Editing a minibinder against a bacterial thioesterase domain

The target is a bacterial thioesterase domain-containing protein, possibly just one domain of it. Its binding site combines an exposed strand edge with neighboring helices and loops.

Target sequence: MTMEKRIYYHDTDAGGVVYYANYLKYLEEARTEFLEKRKLSVKSFHERGMLYAVRKCTVTYKSPARYGDILLCDAQLQAVTAAQLIFKQHIHEKHTGRLLVEAEVTLVSLNKDFKPTQIPDDLKEKLLAKP

Starting binder, 72 residues: HKRFRFEVTDFEFERPDNGDGWWPLYLAFALAQPELKELSRSAPEIEVEFDFEFQADSRTRVRFRLEASADD

Here is the predicted structure of the unmutated complex.
């Protein structure tokens, strides 16, 4: 499932091109949608004493988005390790199908002391389930 | 390949935000915007790597490193 994002002027610089950092917002929103389809949320993790944080991110900017574009933002869970989630994500422009951004985002599960903590098996099952 | 490296150390805050920790990532990329923009003038694609290290101390310190590269 993909999320749609319309680009407004406030997303762009003076030249009408989306700020590089703003793509990270769209990527985070797509990961949020991924979790919600599995009845998961950052709140549900926090209630289990877990914090999730980006540990590593690789973003490849292939082509800019511009004012008025509609973006299709996805998230695929590539791997779940003992303490990490690895997402592969893409952003396409809806009208042309042009690939704008590729990303790999590694999240780590942390306890209250900000040390890595194991992801419970029941959460791993929910994360790996088909929606 | 054209590359630059942007590194922030000794950044401290009480704790990460409420999301999946995206705001430190956003901050790093926002601070790098001028360099990324300049790089984009000479290259069709830009690859940005971000690595984030959490320190296990009582003050919840965060350090991160950002590297960007591009093919000519």
């Amino acid at each position: 499932m993909t999320m749609e994002k319309r680009i407004y002027y406030h997303d762009t610089d003076a030249g009408g091109v989306v700020y590089y950092a703003n793509y990270l917002k769209y990527l985070e929103e797509a990961r949020t949608e991924f979790l919600e389809k599995r009845k998961l949320s950052v709140k549900s993790f926090h209630e289990r004493g877990m914090l999730y944080a980006v540990r590593k991110c690789t973003v490849t900017y292939k082509s800019p988005a511009r004012y008025g574009d509609i973006l299709l933002c996805d998230a695929q869970l590539q791997a779940v390790t003992a303490a990490q989630l690895i997402f592969k994500q893409h952003i396409h422009e809806k009208h042309t199908g042009r690939l704008l951004v590729e990303a790999e985002v590694t999240l780590v599960s942390l306890n209250k002391d900000f040390k890595p903590t194991q992801i419970p098996d029941d959460l791993k099952e929910k994360l790996l389930a088909k929606p | 390949h054209k590359r630059f490296r942007f590194e922030v150390t000794d950044f401290e805050f009480e704790r990460p935000d409420n999301g999946d920790g995206w705001w430190p990532l956003y901050l790093a990329f926002a601070l790098a915007q001028p360099e990324l923009k300049e790089l984009s003038r000479s290259a069709p694609e830009i690859e940005v790597e971000f690595d984030f290290e959490f320190q296990a101390d009582s003050r919840t310190r965060v350090r991160f490193r950002l590297e960007a590269s591009a093919d000519d």

Every structure and effect on binding here is a computed estimate, plausible perhaps, but never measured.

The binder's second strand pairs with target R55, C57, V59 and Y61 through backbone hydrogen bonds, while its first helix lies against target Y20, A21 and L24. Residues belong to the binder unless marked as the target's. Each mutant is made from, and compared with, the best design so far, called the template.

Helix residue F29 rests against target A21, L24, V59 and Y61. What does F29L do?

Result: The edit is predicted to stabilize the complex and enters the template. Leucine keeps only target A21 and L24, while nearby Q33 gains a hydrogen bond to target D13. A smaller hydrophobic side chain may let the helix settle more comfortably.

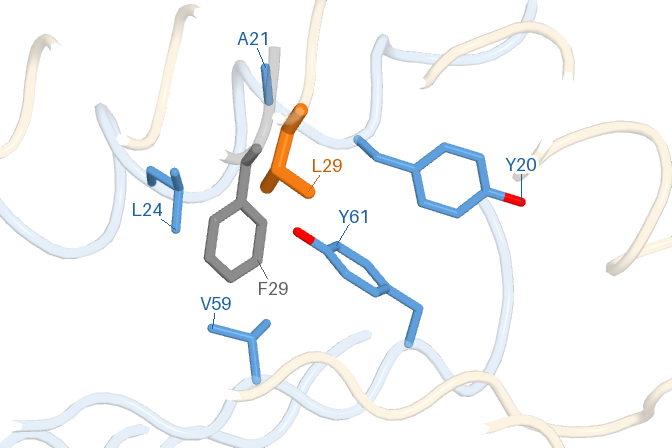
F29L, with the old side chain gray, the new one orange, and target Y20, A21, L24, V59 and Y61 blue. Each close-up shows one of several predicted models, with close polar atoms joined by dashes; the text counts only contacts that most of the models share.

L29 now touches target A21 and L24, A30 grazes target A21, and K37 forms a salt bridge with target D13. How does L29Y/A30E/K37S fare?

Result: Predicted stability falls, so the template stays. Tyrosine adds a hydrogen bond to target Y61, but E30 and S37 make no lasting contact. The lost salt bridge or the return of a bulky ring could be responsible.

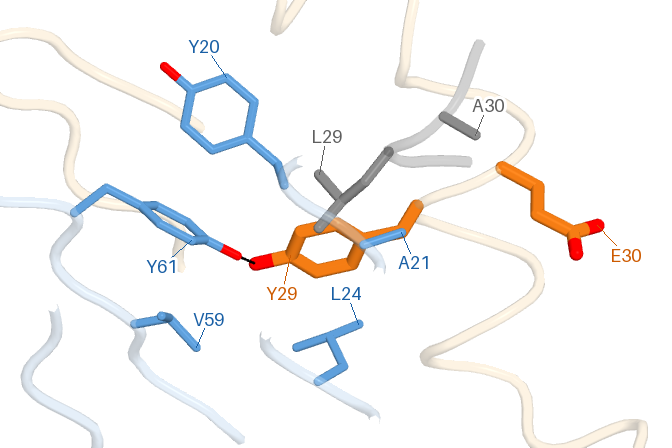
L29Y and A30E, with target A21, L24 and Y61.

Loop residue R15 lies on target A53 and F114, L25 skims target L24, and D51 skims target R55 and K56. What follows from R15I/L25Q/D51G?

Result: This mutant is predicted to destabilize the complex and is dropped. I15 keeps only target F114, Q25 has no stable partner, and the binder shifts, losing the backbone hydrogen bond from D20 to target V54. Weaker anchoring around the loop may explain it.

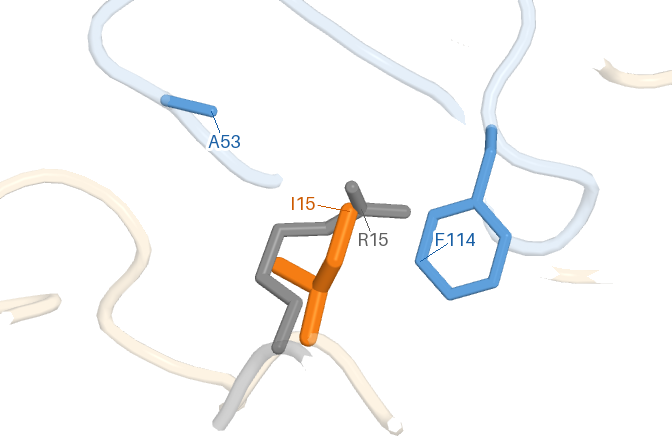
R15I beside target A53 and F114.

Helix residue Q33 sits against target Y19 and Y20, hydrogen bonding to target D13 and the backbone of target Y20. What happens with Q33F?

Result: The modelled complex is less stable, and glutamine stays. Phenylalanine touches both tyrosines but can make neither hydrogen bond, suggesting that packing alone is not enough here.

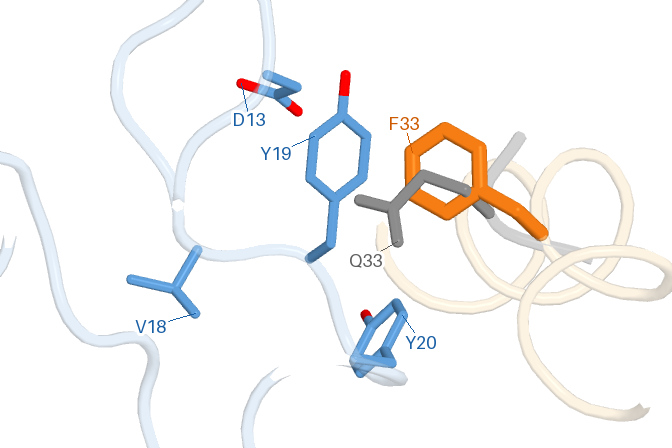
Q33F among target D13, Y19 and Y20.

E47, on the pairing strand, leans on target T58. What is the effect of removing its charge with E47Q?

Result: The edit is predicted to destabilize the complex and is set aside. Glutamine keeps the same contact, so nothing local explains the outcome, although D20 and Y26 lose contacts farther away.

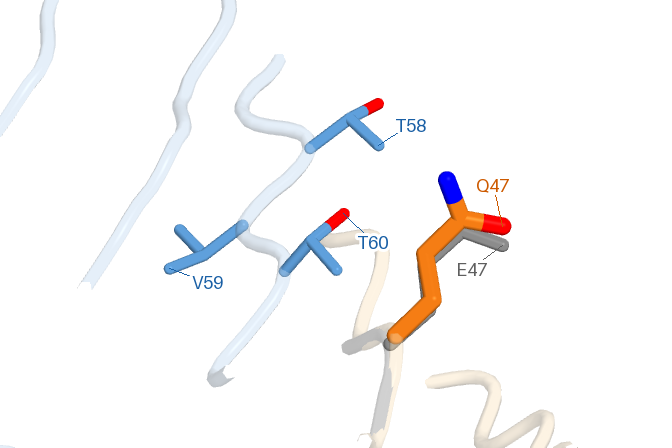
E47Q opposite target T58, V59 and T60.

Helix residue L36 touches target Y20, while strand residue V48 pairs with target V59 and touches target Y61. What about L36W/V48A?

Result: A large destabilization is predicted, and the template stands. The binder cannot be placed reliably, so its new contacts are unknown. Tryptophan might crowd the interface, or alanine might leave a cavity.

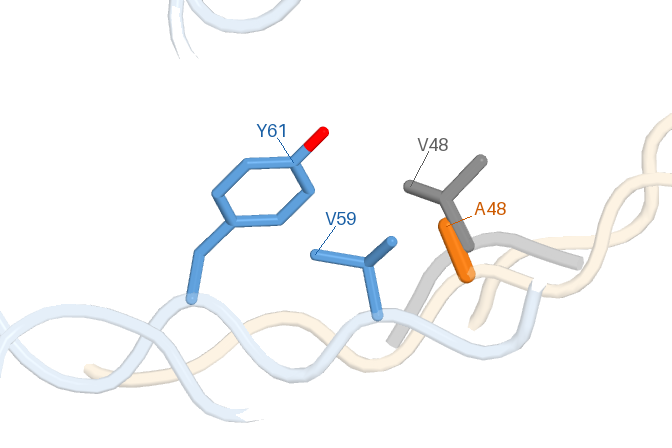
V48A with target V59 and Y61.

Q33 bonds to target D13 and Y20, E47 touches target T58, and D51 brushes target R55 and K56. How does Q33I/E47I/D51N compare?

Result: Computed stability drops, and the edits are discarded. I47 meets target T60 and N51 meets target K56, but I33 loses its hold on the target. As with Q33F, the missing hydrogen bonds are a plausible cost.

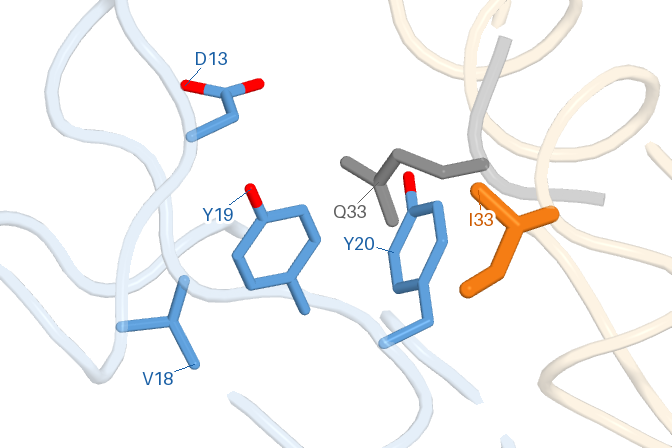
Q33I near target D13, Y19 and Y20.

L36 rests on target Y20, and A56 only just reaches target D113 and F114. What does L36F/A56E bring?

Result: The pair is expected to destabilize the complex and is not kept. F36 still meets target Y20, E56 finds no steady partner, and the binder moves, parting Y26 from target A21. The larger ring may displace the helix.

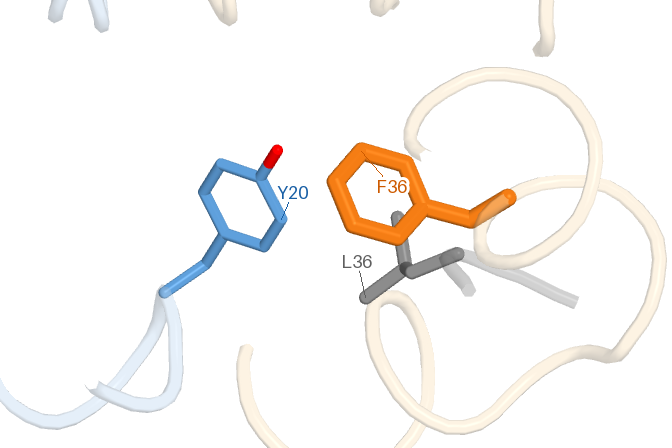
L36F beside target Y20, with the old binder overlaid on the new pose.

Q33 bonds to target D13 and Y20, F52 lies on target V54 and R55, and S58, in the third strand, touches target F114. Where does Q33E/F52L/S58R lead?

Result: These edits are predicted to stabilize the complex and form the new template. E33 loses the bond to target D13 but keeps the one to the backbone of target Y20. L52 and R58 retain their predecessors' partners, and D51 gains contact with target K56. The contacts do not clearly explain the gain.

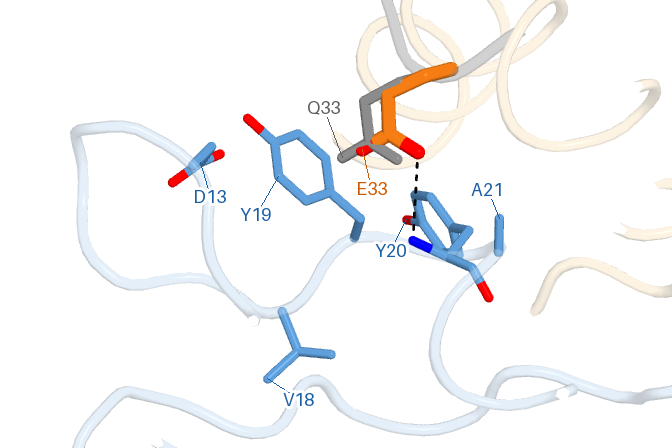
Q33E among target D13, Y19, Y20 and A21.

Loop residue D20 makes a backbone hydrogen bond with target V54 but lies near the like charge of target E28. L25 touches target C57, and L52 touches target V54 and R55. What comes of D20G/L25V/L52F?

Result: The prediction is a less stable complex, leaving the template unchanged. G20 loses the backbone bond, V25 only grazes target L24, and F52 preserves the strand pairing. Glycine's flexibility may cost more than removing the repulsion gains.

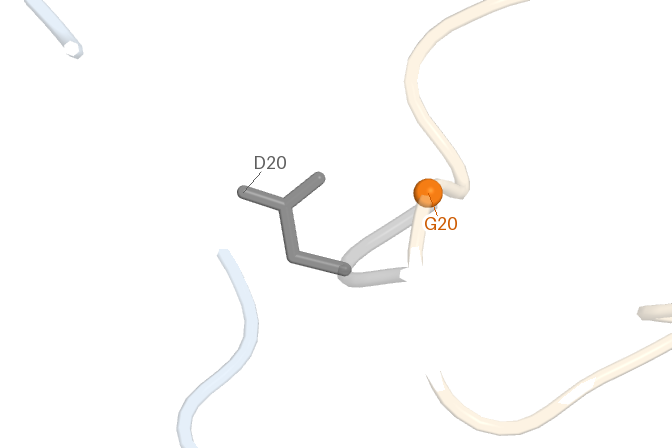
D20G, with the old binder overlaid on the new pose and no target residue near enough to draw.

R15 now lies against target L51 and F114, and helix residue W22 against target K25. How does R15F/W22D turn out?

Result: Modelled stability rises, and both edits join the template. F15 covers target L51, A53 and F114, a nonpolar patch that probably suits a ring better than a charged group. D22 sits near the like charge of target E28, while D51 gains a salt bridge with target R55. Neither edit can be credited alone.

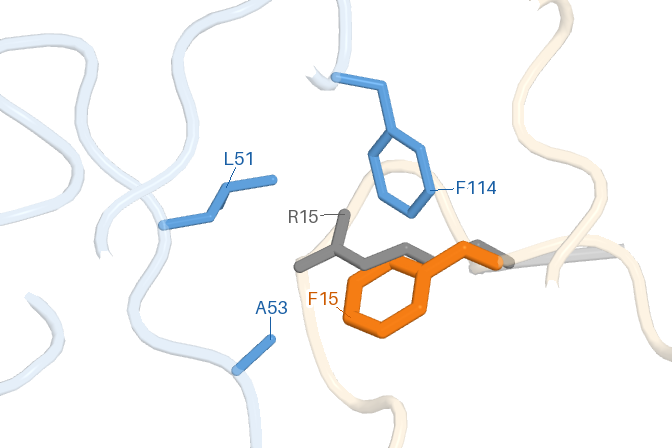
R15F against target L51, A53 and F114.

I46 pairs with the backbone of target Y61, and F54 nestles among target A53, R55, V108, L110 and F114. What does I46V/F54Y do?

Result: It is predicted to destabilize the complex greatly and is rejected. V46 keeps the pairing. Y54 bonds to the backbone of target V54 but leaves target R55 and V108. Accommodating the hydroxyl may pull the ring from its seat, though the smaller valine could also matter.

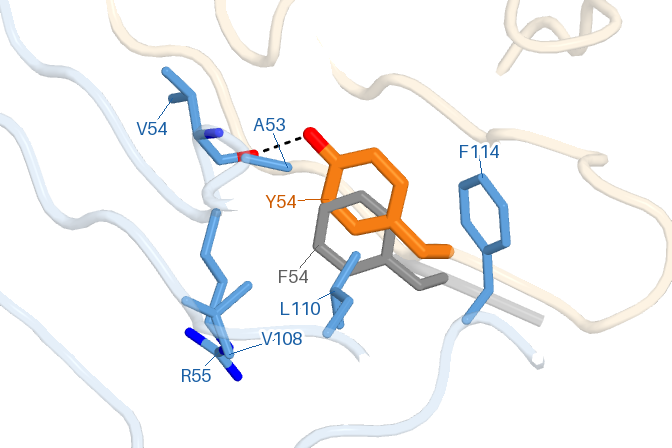
F54Y amid target A53, V54, R55, V108, L110 and F114.

L29 touches target A21 and L24, strand residue E49 forms a salt bridge with target K56, and R58 lies on target F114. What happens with L29S/E49I/R58D?

Result: The complex loses predicted stability, so the template remains. S29 bonds to the backbone of target A21 but no longer reaches target L24, I49 cannot form the salt bridge, and D58 leaves target F114. The reduced packing may outweigh the new bond.

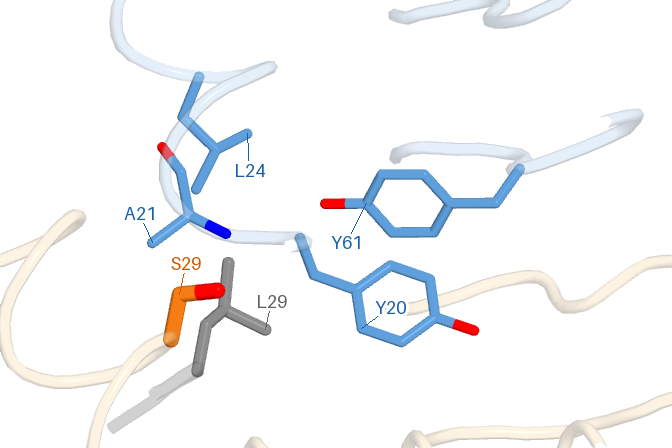
L29S near target Y20, A21, L24 and Y61.

Along the helix, L25 skims target L24 and V54, L36 meets target Y20, and K37 pairs with the charge of target D13. What about L25K/L36F/K37R?

Result: Strong destabilization is predicted, and nothing carries forward. None of the new side chains holds a contact, while W23, L27 and L31 now meet the target. This suggests that the helix presents a different face.

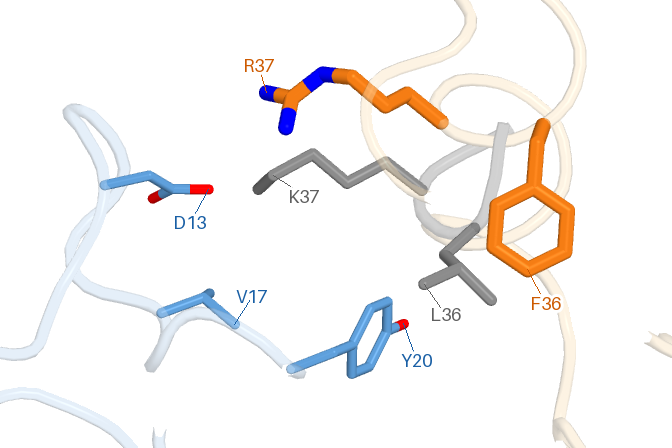
K37R and L36F, with target D13, V17 and Y20.

L36 touches target Y20, P44 brushes target Y61 and K62, and V48 contacts target V59 and Y61. How does L36M/P44K/V48L fare?

Result: This combination is predicted to destabilize the complex and is left behind. M36 additionally reaches target Y61, while K44 and L48 keep the earlier contacts. The cause is unclear, though M36 and L48 might crowd the same ring.

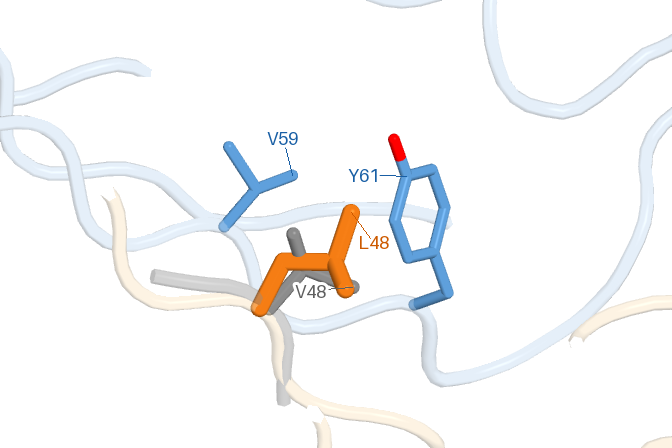
V48L beside target V59 and Y61.

On the pairing strand, P44 grazes target Y61 and K62, E47 touches target T58, and E49 has its salt bridge with target K56. What follows from P44D/E47Q/E49T?

Result: The mutant is predicted to stabilize the complex and becomes the template. Q47 adds a hydrogen bond to target T60, D44 remains peripheral, and T49 gives up the salt bridge. E47Q alone lacked that bond and was unfavorable in an earlier template, so its value may depend on its neighbors, or the other edits may supply the gain.

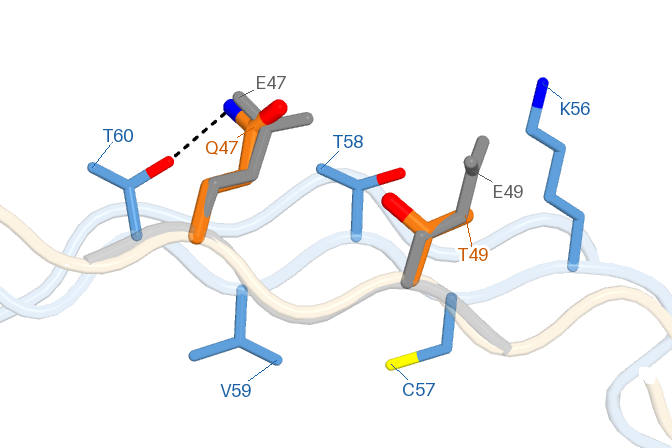
E47Q and E49T opposite target K56, T58 and T60.

This template is the best design overall, predicted to form a far more stable complex than the starting binder, with a confidently modelled interface. It carries R15F/W22D/F29L/Q33E/P44D/E47Q/E49T/F52L/S58R.

Final binder: HKRFRFEVTDFEFEFPDNGDGDWPLYLALALAEPELKELSRSADEIQVTFDLEFQADRRTRVRFRLEASADD

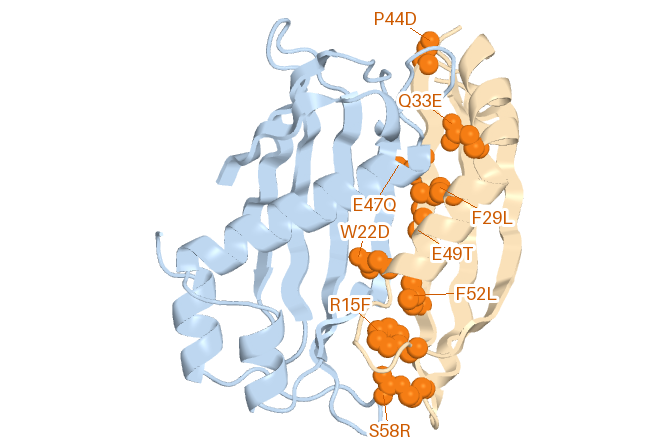
The final complex, with the target pale blue, the binder pale orange and side chains that differ from the start as orange spheres.

The predictions favor a binder that extends the target's sheet, pairing positions 46, 48, 50 and 52 with target Y61, V59, C57 and R55. They favor phenylalanines at 15 and 54 over the nonpolar patch around target A53 and F114, and leucines at 29 and 36 against target A21, L24 and Y20. The preferred polar contacts are glutamate or glutamine at 33 reaching the backbone of target Y20, and lysine at 37 facing target D13. In the final model, D22 and E45 also form salt bridges with target R31 and K62, and Q47 bonds to target T60.

The predictions argue against rings at 29 and nonpolar side chains at 33. Larger residues at 36, replacements for K37 or V48, and tyrosine at 54 also look best avoided, although each was seen only alongside other edits.